# Editing a minibinder against an ASCH domain-containing protein

The target was an ASCH domain-containing protein from the Patescibacteria group.

Target sequence: MKADISIGFASNLVPLILDGSKTLTYRIGDKYDFLQVGDEVDMRDSSNDKVFSKVKIVEKDYTIFKDLPTDKVGHEVYSSKEEQRATFEKYYGEVKDDDKILILGFTVIEKY

Starting minibinder sequence: GYSPEELAQIQRVKRKNQEAMNPLKNGNLGSEEDRRRYERRLAEAAEALREARRHPALARRFAEQAQRVRELLAEVRGAQ

This is the structural model for those sequences.
């Protein structure tokens, strides 16, 4: 049951998660709302569905897209809000200023 | 009821959603080509939902489904 819950990432982000330089993820939607600080969760490579690590959630916060920083430590940096929106639209299709954003902070506890 | 145009939009959303979800129900995303086809079909479903939701009578009806498709699209694309 717990092995059925994982967070997917593009393959190019996997090395960043494993080396600790990426410690935040931003998500639109409610799929991961159930995760809480202290939970352990698998991280999955979306290109092949392979779980590559287990992490502990150490931060959980909400904001709206309009207020999401472009340069928060632990996340990839965007050169502008426009670039951030374009990137989110690449993944989600449509992004509105008032879309709720879940911010999850994590630390790797096991690598596979 | 729905107008003929609204009914056509409902049927288009149903068709595009079925086309996108059938491979997922089988759990068969074995090749890179299969994954690219799934992503394309999810994008098509998202477009159908966006178009249908331009109609006020359909906007609320399809809001939850549009959110689910958007989440699936981000998942297959590997959201940041």

All structures and binding outcomes described here were computed, and none was measured in an experiment.

## The binder's C-terminal tail and helix 3

The first candidate carried A79W, in the loop at the binder's C-terminus, and its predicted affinity fell below that of the starting sequence, which served as the initial working design. Tryptophan offers a broad aromatic surface, but it needs room and a matching partner. Neither version of the binder could be placed reliably on the target, so there were no contacts to explain the decline.

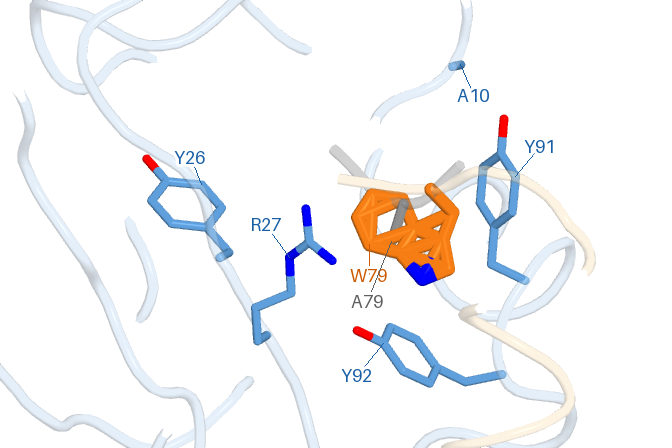
A79W is shown near target A10, Y26, R27, Y91 and Y92, with the old side chain in gray, the new one in orange and target residues in blue. These views use one predicted model apiece and draw its polar contacts as dashes; the text goes by what most predictions agree on, which may be fewer bonds.

A79V, at the same position, seemed to diminish predicted affinity. Valine adds far less bulk than tryptophan, yet the binding arrangement remained uncertain. Both larger hydrophobic residues had fared worse than alanine, which tentatively suggested a preference for a small side chain here.

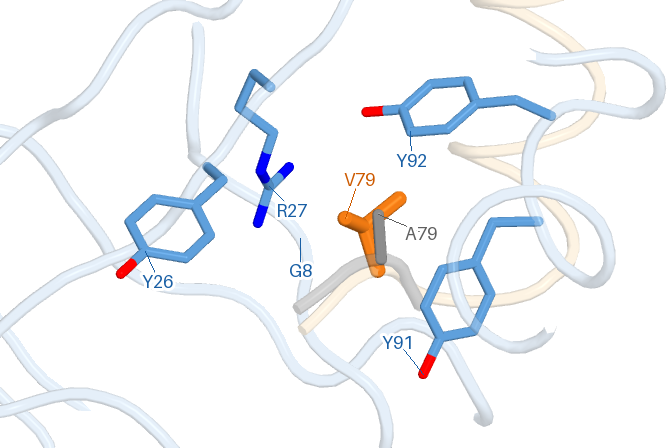
A79V is shown with target G8, Y26, R27, Y91 and Y92.

With Q80R, at the very end of the binder, affinity was expected to decrease. The edit exchanged a neutral amide for a longer, positively charged side chain. The binder had no dependable position before or after, so the loss could not be traced to any target residue.

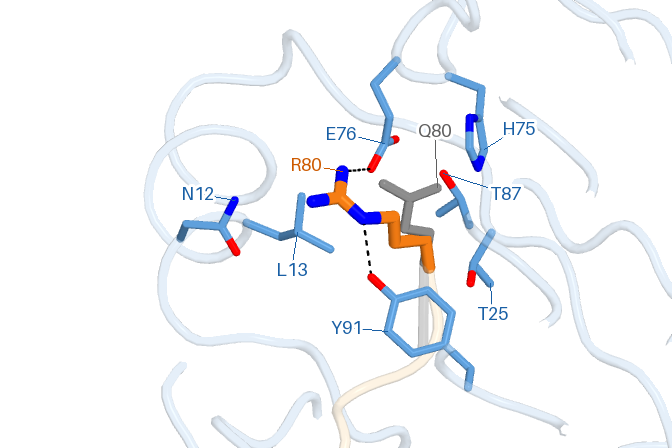
Q80R is shown among target residues including L13, T25, H75, E76 and Y91.

A74I, in helix 3, was classed by the prediction as affinity-reducing. Isoleucine branches close to the backbone, takes up more room than alanine and generally suits a helix less well. Bulk or helix preference might have mattered, but neither binder gave a trustworthy complex in which to check.

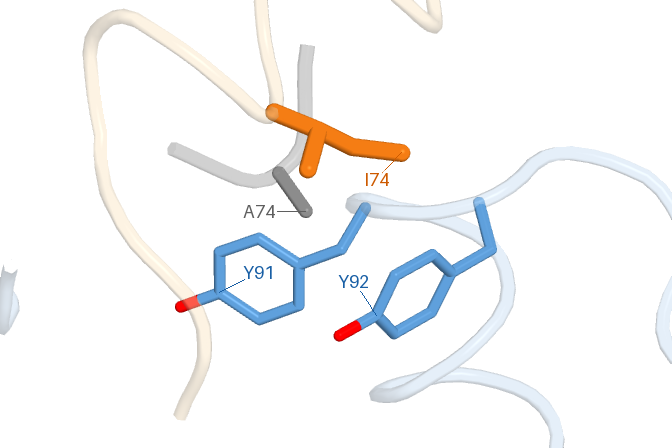
A74I is shown beside target Y91 and Y92.

Carrying R70Q, one turn earlier in helix 3, the binder was predicted to bind the target less readily. Glutamine can still form hydrogen bonds, but it lacks the charge and reach of arginine. The placement was unresolved with either residue, which left the cause open.

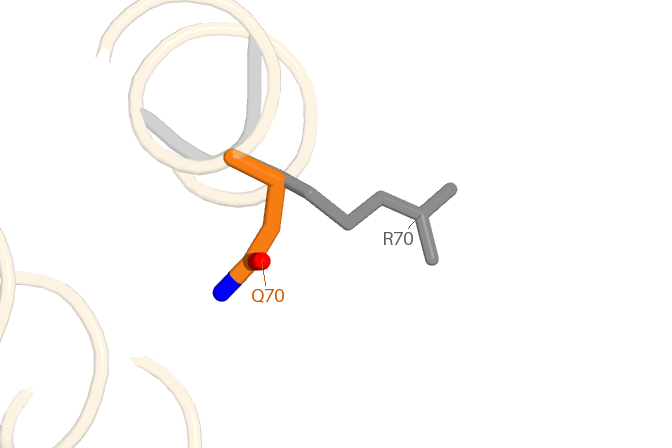
R70Q is shown with the old binder laid onto the new pose and no target residue near enough to draw.

The binder bearing E75K, also in helix 3, underperformed the working design in predicted affinity. Reversing the charge did not settle how the two proteins met, and no contacts accounted for the result. The starting sequence remained the working design.

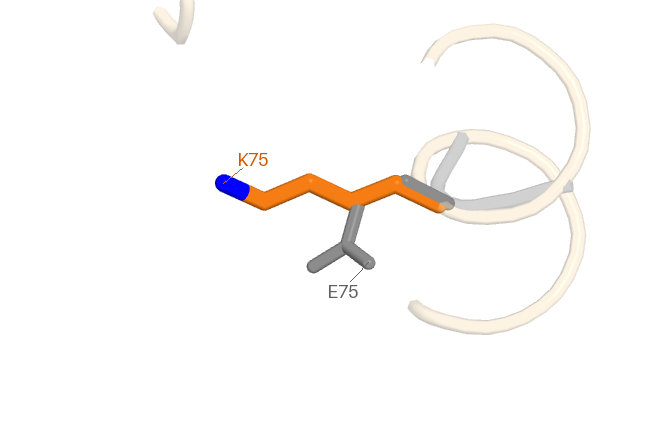
E75K is shown with the old binder superimposed on the new pose and no target residue within drawing distance.

For Q80A, at the tip of the tail, predicted affinity improved over the working design. The binder now took up a defined position, in which the backbone of A80 formed hydrogen bonds to target K22, T25 and H75 while the residue rested against target Y91.

Because these hydrogen bonds came from the main chain, alanine probably helped by leaving room for the chain end to approach. That reading also fitted the poorer showing of both glutamine and arginine, whose long side chains could have been in the way. Q80A was carried into the working design.

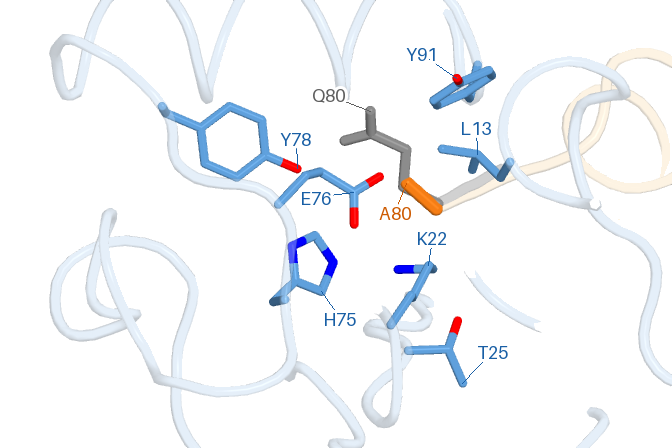
Q80A is shown among target residues including K22, T25, H75 and Y91.

R77V, near the end of helix 3, appeared to diminish predicted affinity sharply. Binder R77 had formed a hydrogen bond to the backbone of target K90 and lain against target Y91. With valine, the binder could no longer be placed reliably. Arginine combines a long stem that can cover an aromatic ring with a tip that donates hydrogen bonds, and a short, nonpolar valine probably could not fill that double role. R77 was kept.

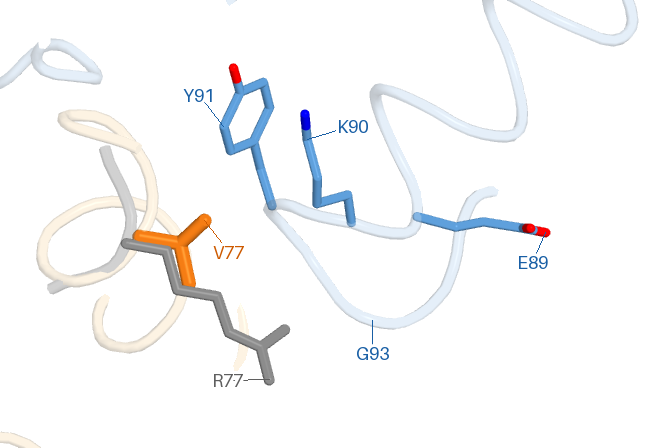
R77V is shown with the variant laid onto the earlier design's pose, beside target E89, K90, Y91 and G93.

## Helix 2 and the target loop around G93

With A46V, in helix 2, affinity was expected to increase by a large margin. Binder A46 had made no consistent contact with the target, whereas V46 sat against target G93. Glycine has no side chain to shield its backbone, so the added methyl groups of valine plausibly filled a gap over that surface.

Other contacts shifted too. Binder R53 gained a salt bridge with target E94 as binder R50 lost its own, and binder A79 came to lie against target Y92. The benefit may therefore have reflected a wider adjustment as well as the new local fit. A46V joined Q80A in the working design.

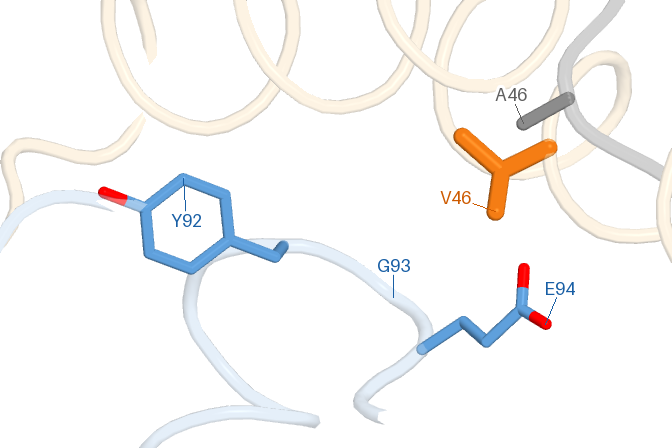
A46V is shown with target Y92, G93 and E94.

R50K, one turn along helix 2, was classed as neutral for predicted affinity. Binder R50 had leaned on target E94 and formed a hydrogen bond to the backbone of target G93. Lysine kept only the E94 contact, and elsewhere binder R70 came close to the similarly charged target K96. The lost hydrogen bond apparently counted for little, but with nothing gained, the edit was not adopted.

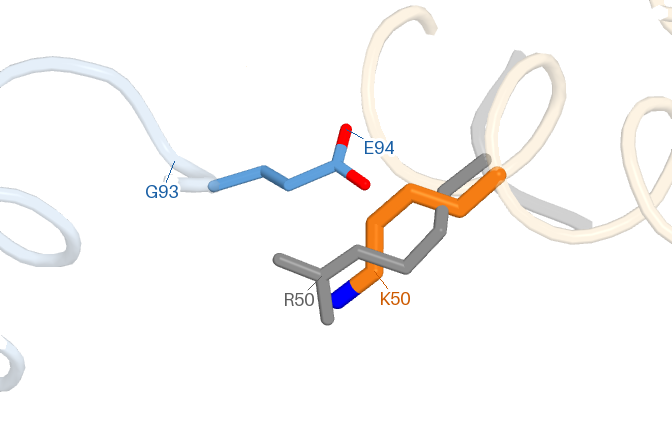
R50K is shown beside target G93 and E94.

Carrying E32P, early in helix 2, the binder was predicted to bind about as readily as before. Neither glutamate nor proline made a lasting contact with the target. Proline disrupts the middle of a helix but is often tolerated in the first turn, which may explain why it cost nothing here. The working design kept E32.

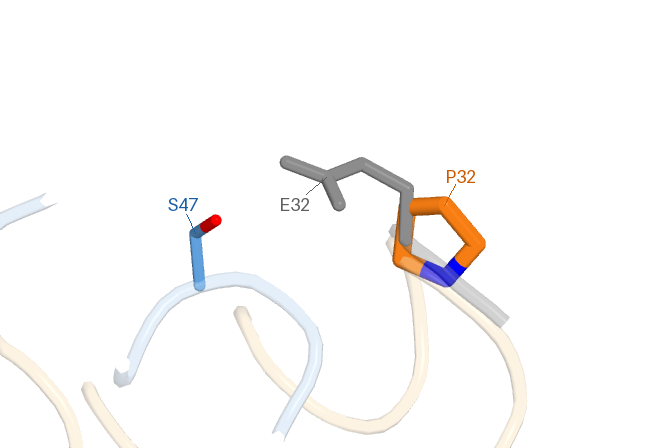
E32P is shown with target S47.

## The binder's helices and the target loops around G29 and E94

The binder bearing Q67T, in helix 3, outperformed the working design in predicted affinity. Binder Q67 had rested against target G29, while the shorter threonine only grazed it. A lighter contact did not by itself explain the gain, though glutamine may have crowded the loop or been costly to hold in one conformation. Q67T was carried forward alongside A46V and Q80A.

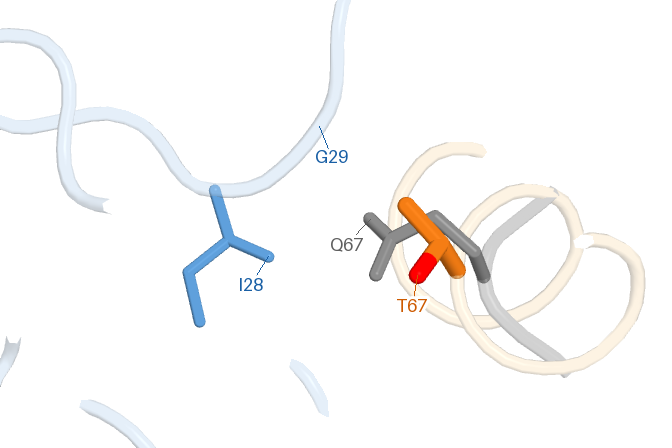
Q67T is shown beside target I28 and G29.

For R70H, in helix 3, predicted affinity dropped far below that of the working design. Binder R70 had lain across target Y92 and E94, formed a hydrogen bond to the E94 backbone and made a salt bridge with target D99. With histidine, no dependable binding arrangement emerged.

Histidine is shorter than arginine and mostly uncharged at neutral pH, so it probably could not span the tyrosine and pair with the aspartate. The earlier loss with R70Q was consistent with a need for both reach and positive charge, although that edit had been made in a binder of uncertain placement. R70 stayed.

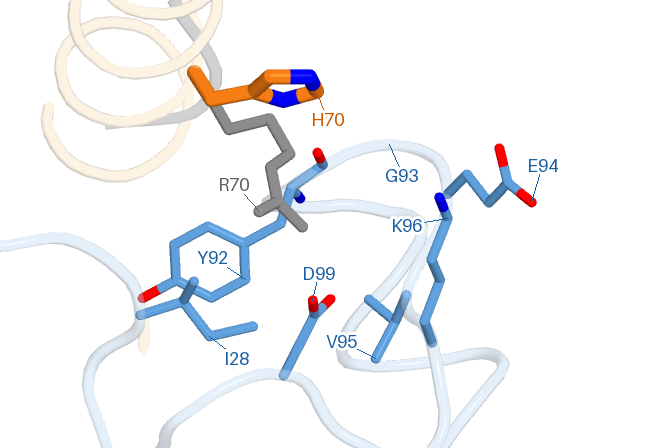
R70H is shown among target residues including Y92, E94, K96 and D99.

R50K, tried again in helix 2 now that T67 was present, seemed to leave predicted affinity intact. Arginine and lysine both lay against target E94, and elsewhere binder R77 stopped packing against target K90. Similar results in two backgrounds suggested that either long, positive side chain could serve beside this glutamate. The working design retained R50.

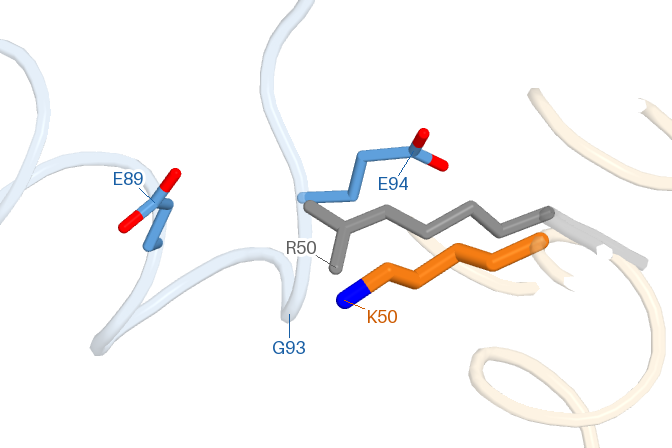
R50K is shown with target E89, G93 and E94.

With R37E, a charge reversal in helix 2, affinity was expected to stay about the same. Neither residue engaged the target consistently, which probably accounted for the tolerance. Elsewhere, binder E75 gained a backbone hydrogen bond to target S46, and binder R77 lost its packing against target K90. These shifts brought no clear net benefit, and the edit was left out.

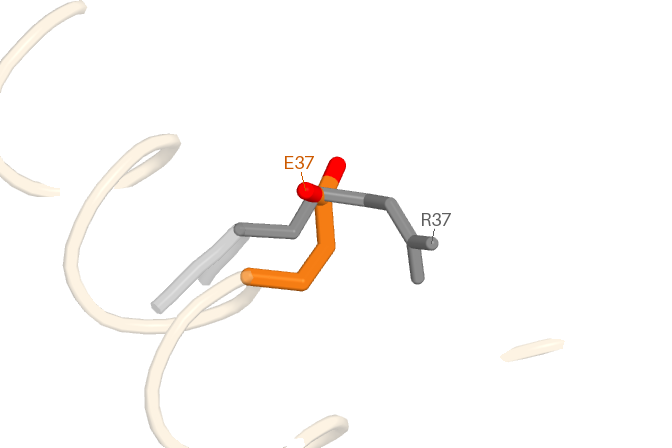
R37E is shown with no target residue close enough to be drawn.

## The face of helix 3 between target K31 and Y92

E71L, in helix 3, was classed by the prediction as strongly affinity-reducing. Binder E71 had nestled against target G29 and K31 and formed hydrogen bonds to the backbone of target D30 and K31, despite the nearby negative charge of D30. Leucine instead touched target I28, G29 and Y92, and binder R53 moved away from the like charge of target K96.

New nonpolar contacts and fewer close like charges might have looked like a good exchange. The likely difficulty was that a carboxylate can accept hydrogen bonds from the backbone amides of a loop, whereas a leucine side chain cannot. E71 was retained.

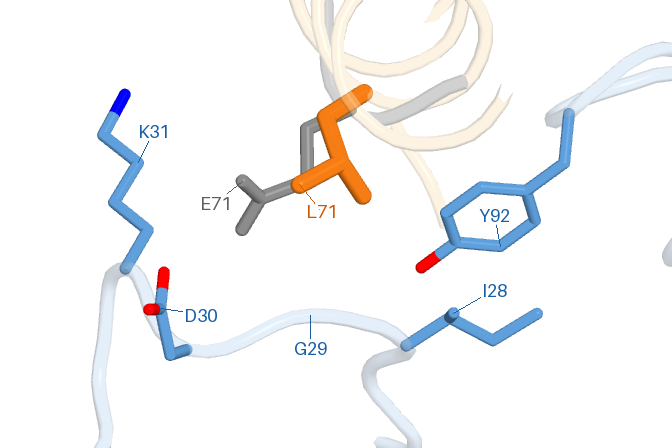
E71L is shown with target I28, G29, D30, K31 and Y92.

Carrying A74L, a turn further along helix 3, the binder was predicted to bind far less readily. Binder A74 had sat against target Y92, close enough for its own backbone to form a hydrogen bond with that of target Y91. With leucine, the binder's position became uncertain. Leucine suits helices well, so bulk was the more likely cause, a reading that also fitted the earlier decline with isoleucine. The working design kept A74.

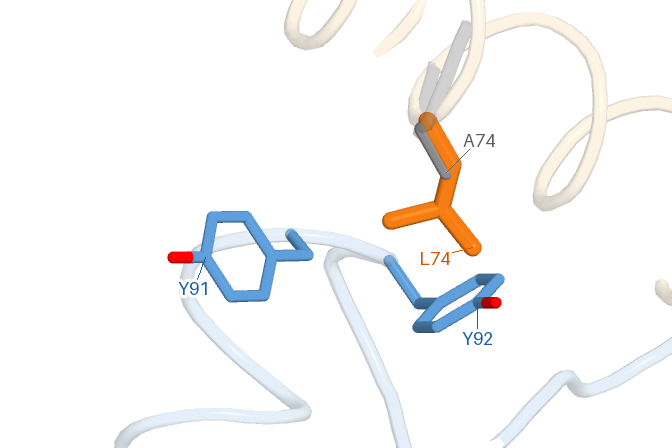
A74L is shown with the variant laid onto the earlier design's pose, next to target Y91 and Y92.

## The whole interface

The best design overall combined A46V, Q67T and Q80A. Its predicted binding was far better than that of the starting sequence, and its interface was modelled with confidence.

Final sequence: GYSPEELAQIQRVKRKNQEAMNPLKNGNLGSEEDRRRYERRLAEAVEALREARRHPALARRFAEQATRVRELLAEVRGAA

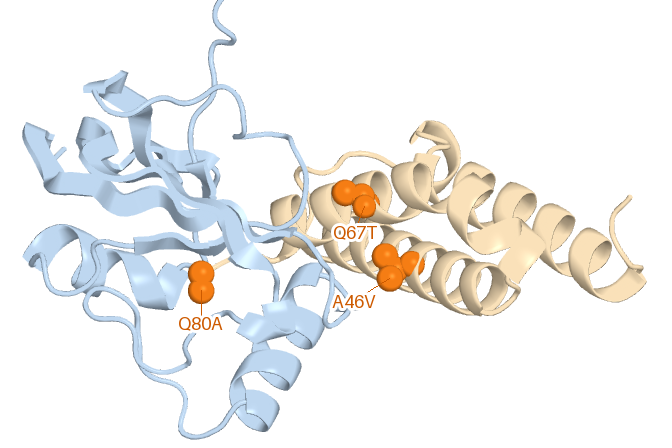
The final complex is shown with the target in pale blue, the binder in pale orange and the side chains changed by A46V, Q67T and Q80A as orange spheres.

The predictions favored a binder whose helix 3 and tail fitted closely around target Y91 and Y92, with small side chains wherever the binder's backbone made the hydrogen bonds. Alanine was preferred at binder position 74, against those tyrosines, and at position 80, where the main chain reached target K22, T25 and H75. Binder A79, whose backbone paired with that of target A10 in the final complex, seemed to follow the same rule, although its replacements were tried only before the binder had a defined position.

Around that close fit, the predictions favored charged side chains able to reach the target's backbone: R70 toward target E94 with a salt bridge to target D99, E71 toward target D30 and K31, and R77 toward target K90. Binder R68 and E75 added salt bridges to target D30 and K31 respectively, and binder L73 lay against target Y92, though R68 and L73 were never varied. Near target G29, threonine was preferred to glutamine at binder position 67.

On helix 2, valine was favored over alanine at position 46, opposite target G93. Binder R53 paired with target E94 and binder R35 reached the backbone of target S46, but neither was tested by an edit. Position 50 accepted arginine or lysine, and positions 32 and 37, which had no lasting target contact, tolerated the edits tried.

The changes to avoid, by these predictions, were added bulk at binder positions 74, 79 and 80, replacement of R70, E71 or R77 with side chains lacking their charge and reach, and, on thinner structural evidence, reversal of the charge at E75.